# Mutations in a nanobody designed against a Pseudomonas CdiI protein

The target was a CdiI immunity protein domain-containing protein from Pseudomonas.

Target sequence: MLPTPADIDALIGFLPQLYPNGVPIEAYTFKEPHPWPIYAKVVDDFYEQARKDCWLDIDYRPTADRLVSEPGAIEQASLAQLQSLVTYYVRGERFCDGHWGTMIAKGYVQRLLTRLAQLREAM

Starting nanobody, numbered sequentially along its chain: QLQLVESGGGLVQAGGSMRLSCAASGSIIDYLMGWHRQAPGKQRELVAAIKNGKTLYDDSVKGRFTISRDNTKNTVYLQMNSLKVEDTAVYYCARSESTNPYLPAYWGQGTQVTVSS

Backbone model:
């Protein structure tokens, strides 16, 4: 099931909050005694939105791996392919503490949300 | 919506052991899960939390309590050993939507643990 325009709006609304003036916020810290990163509230809120069922693609890995590795691929992605990418961003935290923050700091979330906004505008 | 159901509570003598279970009606793998407790006249306090196999314990229970989970059964456990009268409380299972273990979004109904001397 693909996300609706309202689902897209709820997610792309985070773009200026995560990237004020195009620059990524400080997403997290590793702070004793916690053995996992403590994310800024806006990062927690973004990923809470991103892990809703409308963004879930259980077969995400082949598509998402391609999108992340191929230059320019995210900027050409369809909505279904971006759904796979959102699942990849969400689930990466299972395998690497700090994955959520890394995707923000490296600009991958910015590229995702920018492409989603382009697709939304064409609807 | 998500339901959390605790079981395994009851009466136990000091020095004894008890295992609590928390069955979730939905997936827990992407979430920080925790056990909290509330003794009579006190505020609810964090006992233990787990995220991706990493754990956090309140100092009062370190070395005595163990939190664990089984993602395929959507179940969280609290193994309680060397129980003390001070451990008497209602124990609540909780799921956080954030990485902050002190601010859960969902709570179970609780299970009573009573430790007698």
């Amino acid at each position: 099931m693909l996300p609706t325009p309202a689902d897209i709006d709820a997610l792309i609304g985070f773009l200026p909050q995560l990237y004020p003036n195009g620059v990524p916020i400080e997403a997290y810290t590793f702070k004793e005694p916690h053995p996992w990163p403590i994310y800024a509230k806006v990062v927690d809120d973004f990923y809470e939105q991103a892990r809703k069922d409308c963004w879930l693609d259980i077969d995400y890995r082949p598509t998402a791996d391609r999108l992340v590795s191929e230059p320019g691929a995210i900027e050409q992605a369809s909505l279904a392919q971006l759904q796979s990418l959102v699942t990849y961003y969400v689930r990466g935290e299972r395998f690497c503490d700090g994955h959520w923050g890394t995707m923000i700091a490296k600009g991958y979330v910015q590229r995702l949300l920018t492409r989603l906004a382009q697709l939304r505008e064409a609807m | 919506q998500l339901q959390l159901v605790e079981s395994g509570g009851g009466l136990v003598q000091a020095g004894g052991s008890m295992r609590l279970s928390c069955a979730a009606s939905g997936s827990i793998i992407d979430y920080l899960m925790g056990w909290h407790r509330q003794a009579p006249g006190k505020q609810r306090e964090l006992v233990a939390a787990i995220k991706n196999g990493k754990t956090l314990y309140d100092d009062s229970v370190k070395g005595r309590f163990t939190i664990s989970r089984d993602n395929t059964k959507n179940t969280v456990y609290l193994q309680m050993n060397s129980l003390k009268v001070e451990d008497t409380a209602v124990y609540y299972c909780a799921r956080s939507e954030s990485t902050n273990p002190y601010l859960p979004a969902y709570w179970g109904q609780g299970t009573q643990v009573t430790v007698s001397s």

Structures and outcomes were computed, not measured, with every effect judged by the score of a predicted interface.

## I29F, Y31N and S98R

In the binder's CDR1, Ile29 lay against target Arg94 and Tyr31 against target Arg51, while Ser98 in CDR3 touched target Asp44. Replacing all three gave a variant inferior to the start by the score. No reliable pose emerged to explain why.

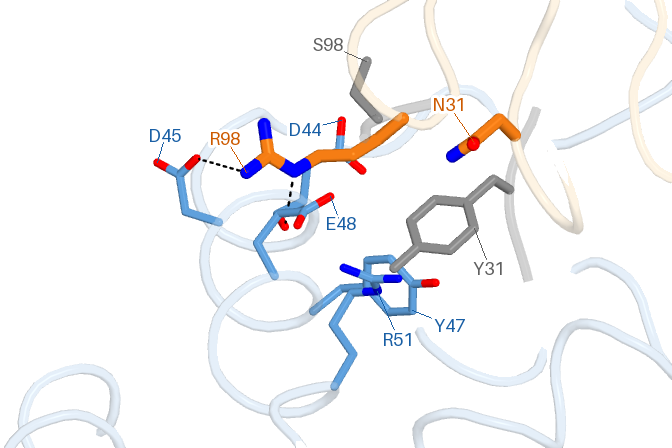
S98R and Y31N near target Asp44, Glu48 and Arg51, with old side chains gray, new ones orange and target residues blue. In every panel, a dashed line is a polar contact in that particular model; only those that persist from model to model count as bonds in the text.

## I29D, S96D and Y102F

Aspartates replaced binder Ile29, beside target Arg94, and binder Ser96, which grazed target Arg51. Binder Tyr102, just reaching target His34, lost its hydroxyl. The score marked this variant inferior, and its placement was uncertain. Added negative charge may have suited this acid-rich site poorly.

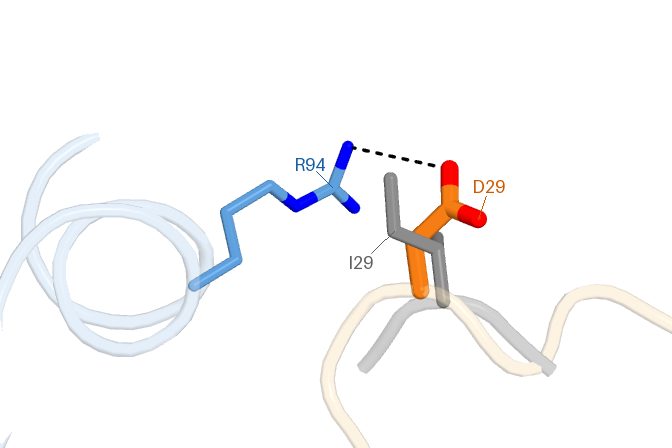
I29D beside target Arg94.

## N52E and S98N

Binder Asn52 in CDR2 hydrogen-bonded to the backbone of target Glu93 and leaned on target Arg94; binder Ser98 met target Asp44. Mutating both proved inferior by the score, leaving the start as the incumbent. The modelled complex was too uncertain to supply a reason.

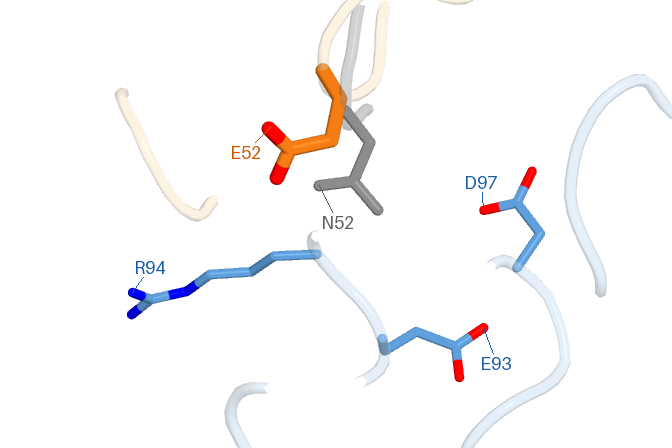
N52E with target Glu93, Arg94 and Asp97.

## L32V, K54L and S98Y

Binder Leu32 rested on target Trp36, and binder Ser98 on target Asp44. Lys54 in CDR2 lay across target Pro35 and Trp36 and formed a salt bridge with target Asp97. The variant was superior by the score and became the incumbent.

Binder Val32 and Leu54 kept the nonpolar contacts, while Tyr98 reached target Tyr39, Asp44, Tyr47 and Glu93, hydrogen-bonding to the last. Binder Tyr31 gained a hydrogen bond to target Glu48. Broader packing plausibly outweighed the loss of salt bridges to target Glu93, Arg94 and Asp97, though no mutation was isolated.

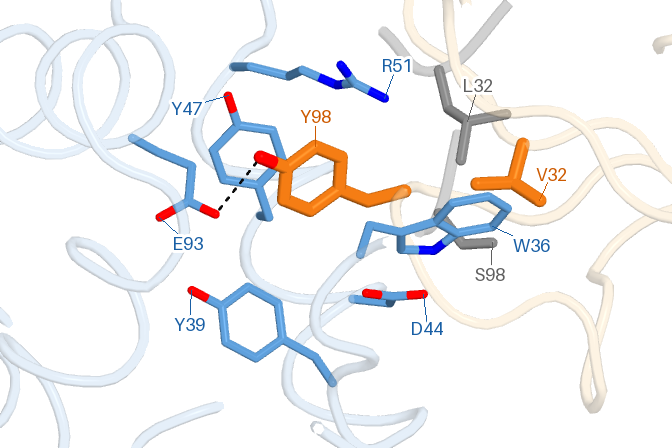
S98Y and L32V with target Trp36, Tyr39, Asp44, Tyr47 and Glu93.

## I50L, R95K and T99Q

Binder Ile50 and Arg95 only brushed target Trp36 and Glu48, respectively, whereas binder Thr99 hydrogen-bonded to target Trp36, Tyr39 and Asp44. By the score, the variant was far inferior.

The pose shifted, and binder Gln99 retained only its backbone bond to target Trp36. Binder Leu50 stayed peripheral and Lys95 made no lasting contact. Glutamine was perhaps too long to reproduce threonine's close-range bonds.

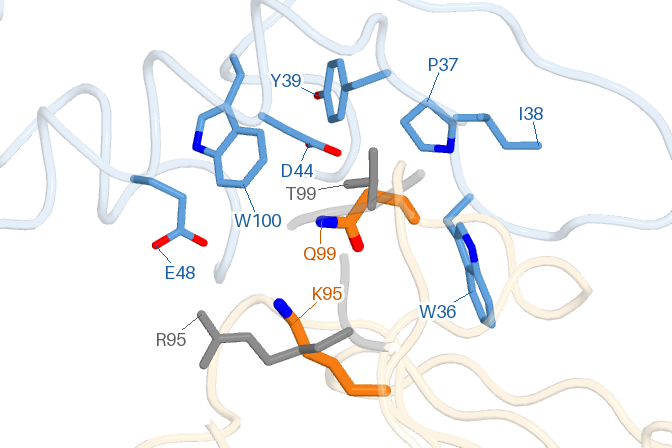
T99Q and R95K with target Trp36, Tyr39, Asp44 and Glu48.

## L54K, T99V and N100S

Binder Leu54, on target Pro35 and Trp36, reverted to lysine. Also replaced were the binder's hydrogen-bonding Thr99 and its neighbor Asn100, which touched target Ile38 and bonded to target Tyr39 and Asp44. The result was markedly inferior by the score, with no dependable pose. Valine has threonine's shape without its hydroxyl, so lost hydrogen bonding may have contributed.

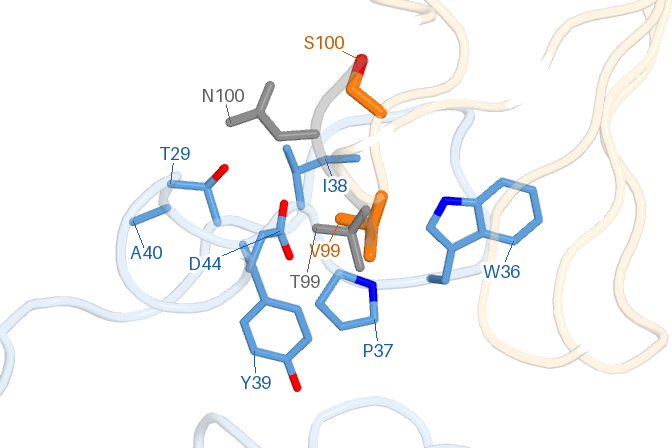
T99V and N100S with target Trp36, Ile38, Tyr39 and Asp44.

## L56Y, E97D and N100S

Binder Leu56 covered target His34, Pro35 and Trp36. Binder Glu97 lay against target Asp44 and Glu48, its backbone bonded to target Arg51, and binder Asn100 adjoined target Ile38. This combination scored as inferior to the incumbent.

In a shifted pose, binder Tyr56 met target Pro33, His34 and Trp36, while binder Ser100 made little contact. Binder Asp97 remained near the like-charged target Glu48 without glutamate's packing. The shorter side chains may have loosened CDR3.

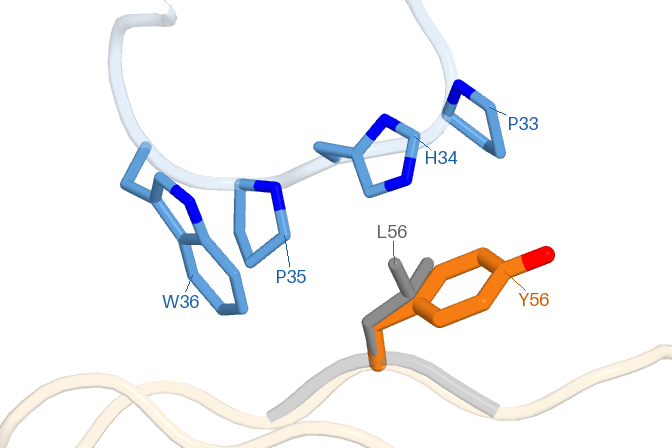
L56Y beside target Pro33 through Trp36, with the old binder laid onto the new pose.

## V32Y, E97K and Y98I

Binder Val32 touched target Trp36, binder Glu97 sat near target Asp45 and Glu48, and binder Tyr98 spanned target Tyr39, Asp44, Tyr47 and Glu93. The score rated the variant far inferior, and it could not be placed reliably. Any benefit of lysine near those acids was apparently outweighed, perhaps by crowding at position 32 or the missing ring at 98.

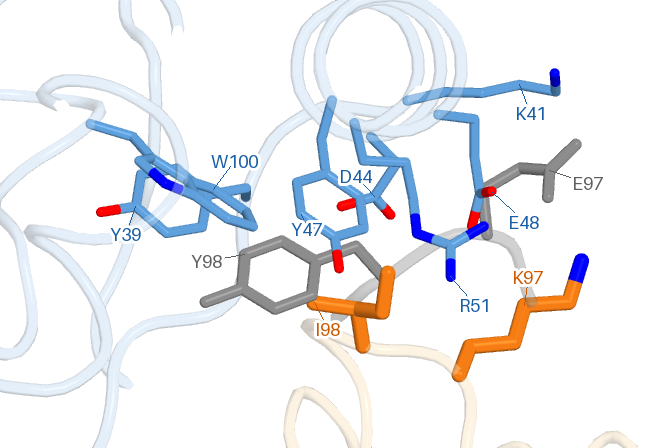
Y98I and E97K with target Tyr39, Asp44, Tyr47 and Glu48.

## L54K and Y98S

Binder Leu54, on target Pro35 and Trp36, and binder Tyr98, bonded to target Glu93, both reverted, leaving only L32V relative to the start. The variant was inferior to the incumbent by the score.

Binder Lys54 recovered its salt bridge to target Asp97, but binder Ser98 reached only target Asp44. The incumbent's advantage thus appeared to require the leucine, the tyrosine or both.

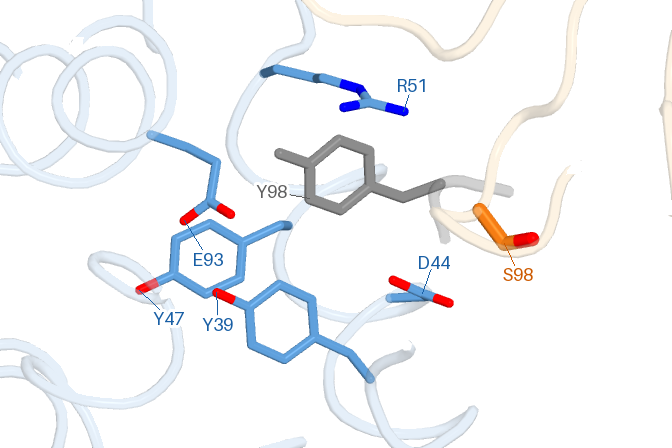
Y98S with target Tyr39, Asp44, Tyr47 and Glu93.

## L54K, L56A and N100S

Binder Leu54 and Leu56 together covered target His34 through Trp36, and binder Asn100 bonded to target Tyr39 and Asp44. Their replacement left the design greatly inferior by the score.

The pose moved. Binder Lys54 paired with target Asp97, binder Ala56 touched target Pro33 and His34, and binder Ser100 lacked asparagine's bonds. Regained salt bridges seemingly could not offset those missing bonds and thinner packing around target Trp36.

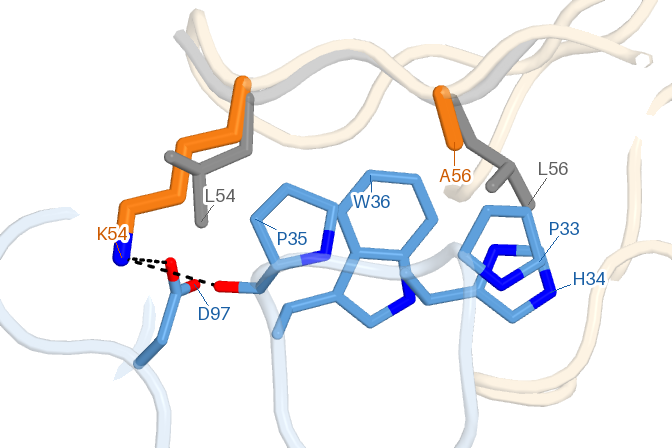
L56A and L54K near target His34, Pro35, Trp36 and Asp97, with the old binder laid onto the new pose.

## T55V and L103E

Binder Thr55 skimmed target Pro35 and Trp36, while Leu103 in CDR3 lay against target Lys41. Superior by the score, this variant took over as the incumbent.

Binder Val55 and Glu103 made the same contacts as their predecessors, so contacts alone did not explain the gain. Glutamate may have complemented the lysine's positive charge, although no salt bridge appeared.

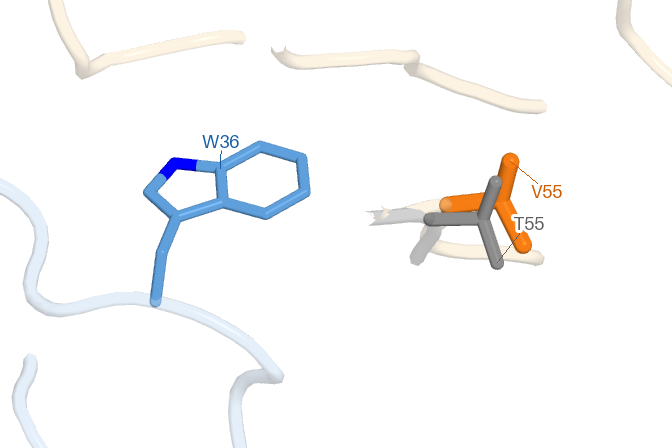
T55V beside target Trp36.

## Y98S, N100S and E103L

In CDR3, Tyr98 bonded to target Glu93, Asn100 bonded to target Tyr39 and Asp44, and Glu103 touched target Lys41. The triple mutation was far inferior by the score.

The binder shifted, its new serines scarcely reaching the target and Leu103 making no steady contact. Serine was probably too small to replace either larger side chain.

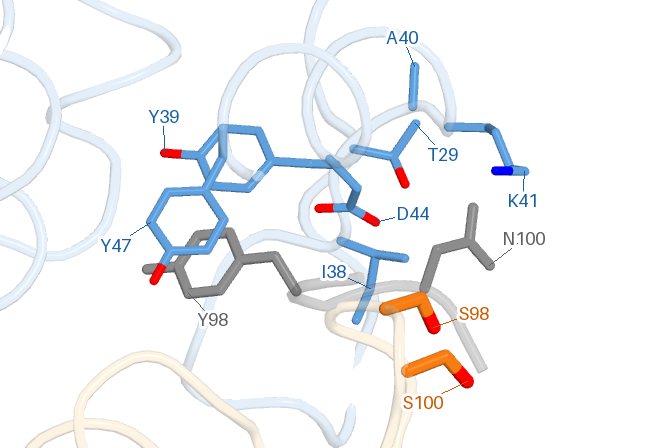
Y98S and N100S with target Ile38, Tyr39, Asp44 and Tyr47.

## Y31N and N100F

Binder Tyr31 bonded to target Glu48 and lay along target Arg51; binder Asn100 bonded to target Tyr39 and Asp44. The score judged the variant much inferior.

Binder Asn31 merely grazed target Arg51. Binder Phe100 still touched target Ile38 but formed neither hydrogen bond, suggesting that bulk was no substitute for the amide, though the loss at position 31 may also have mattered.

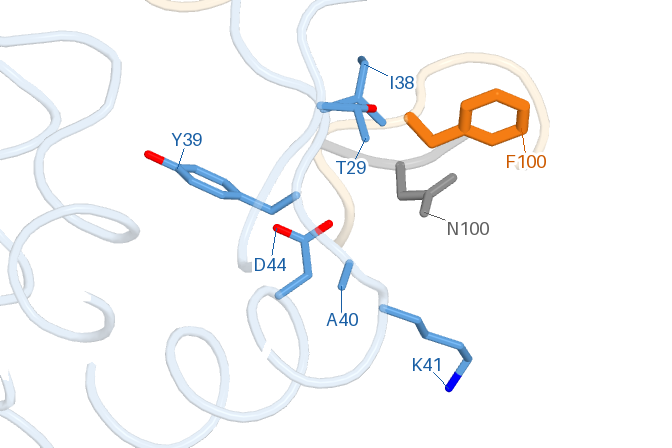
N100F with target Ile38, Tyr39 and Asp44.

## A49F, I50W and T99K

Larger residues replaced binder Ala49, against target Trp36, binder Ile50, at its fringe, and binder Thr99, bonded to target Trp36, Tyr39 and Asp44. The outcome was far inferior by the score. Crowding was a plausible cause, but there was no trustworthy pose to confirm it.

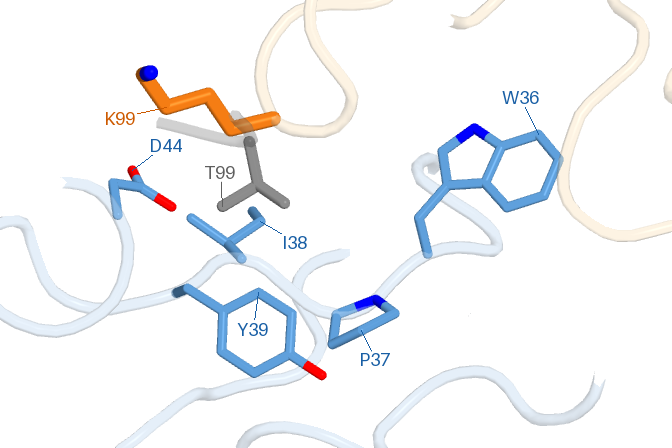
T99K with target Trp36, Tyr39 and Asp44.

## I50V and Y98N

Binder Ile50 hardly reached target Trp36, whereas binder Tyr98 nestled among target Tyr39, Asp44, Tyr47 and Glu93. Shrinking both made the variant markedly inferior by the score.

Binder Val50 stayed marginal, Asn98 met only target Asp44, and binder Thr99 and Asn100 lost some hydrogen bonding. The tyrosine may therefore have braced its neighbors in the loop.

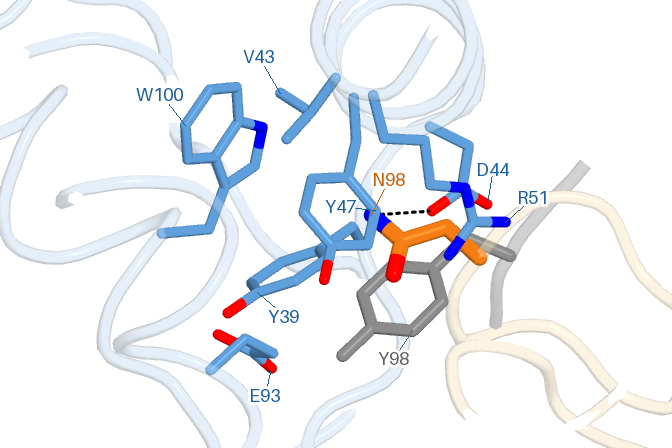
Y98N with target Tyr39, Asp44, Tyr47 and Glu93.

## Y98G, Y102S and E103L

Binder Tyr102 now lay against target Phe30, His34 and Ile38, hydrogen-bonding to the histidine. It was mutated along with binder Tyr98, among the target's tyrosines, and binder Glu103, beside target Lys41. By the score, the result was far inferior.

Binder Gly98 only brushed target Asp44, and binder Ser102 and Leu103 had no persistent contacts. Removing both rings likely cost CDR3 much of its fit.

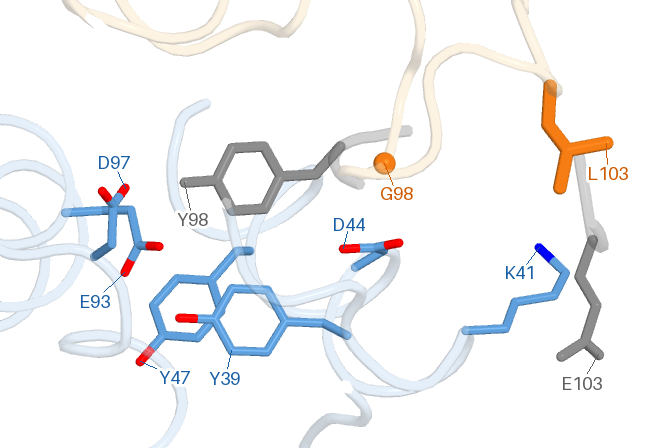
Y98G and E103L with target Tyr39, Lys41, Asp44, Tyr47 and Glu93.

## What the predictions favored

The best design carried L32V, K54L, T55V, S98Y and L103E. It was far superior to the start by the score, with a confidently predicted interface.

Final sequence: QLQLVESGGGLVQAGGSMRLSCAASGSIIDYVMGWHRQAPGKQRELVAAIKNGLVLYDDSVKGRFTISRDNTKNTVYLQMNSLKVEDTAVYYCARSEYTNPYEPAYWGQGTQVTVSS

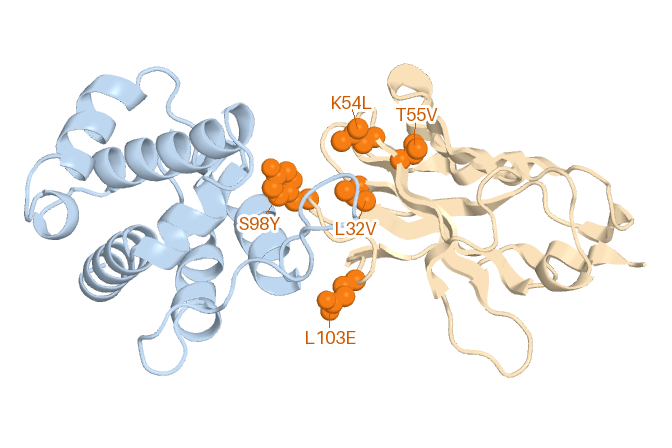
The final complex, with the target pale blue, the binder pale orange and side chains differing from the start as orange spheres.

Because mutations came in groups, preferences at single positions remained inferences. The predictions favored a CDR3 combining aromatic packing with short polar side chains. Binder Tyr98 fitted against target Tyr39 and Tyr47 and bonded to target Glu93, binder Thr99 and Asn100 bonded to target Tyr39 and Asp44, and binder Tyr102 engaged target His34. Glutamate at 103, facing target Lys41, was favored together with valine at 55.

Around target Pro35 and Trp36, the preferred binder surface was largely nonpolar, built from Val32, Ala49, Leu54 and Leu56. In CDR1, Tyr31 supplied a ring and hydroxyl to the helix bearing target Glu48 and Arg51.

The predictions argued against shrinking binder Tyr98, replacing Thr99 or Asn100, or adding bulk at positions 32 and 49. Salt bridges to target Glu93, Arg94 and Asp97 recurred in inferior variants, and did not appear worth pursuing at the expense of close packing and CDR3's hydrogen bonds.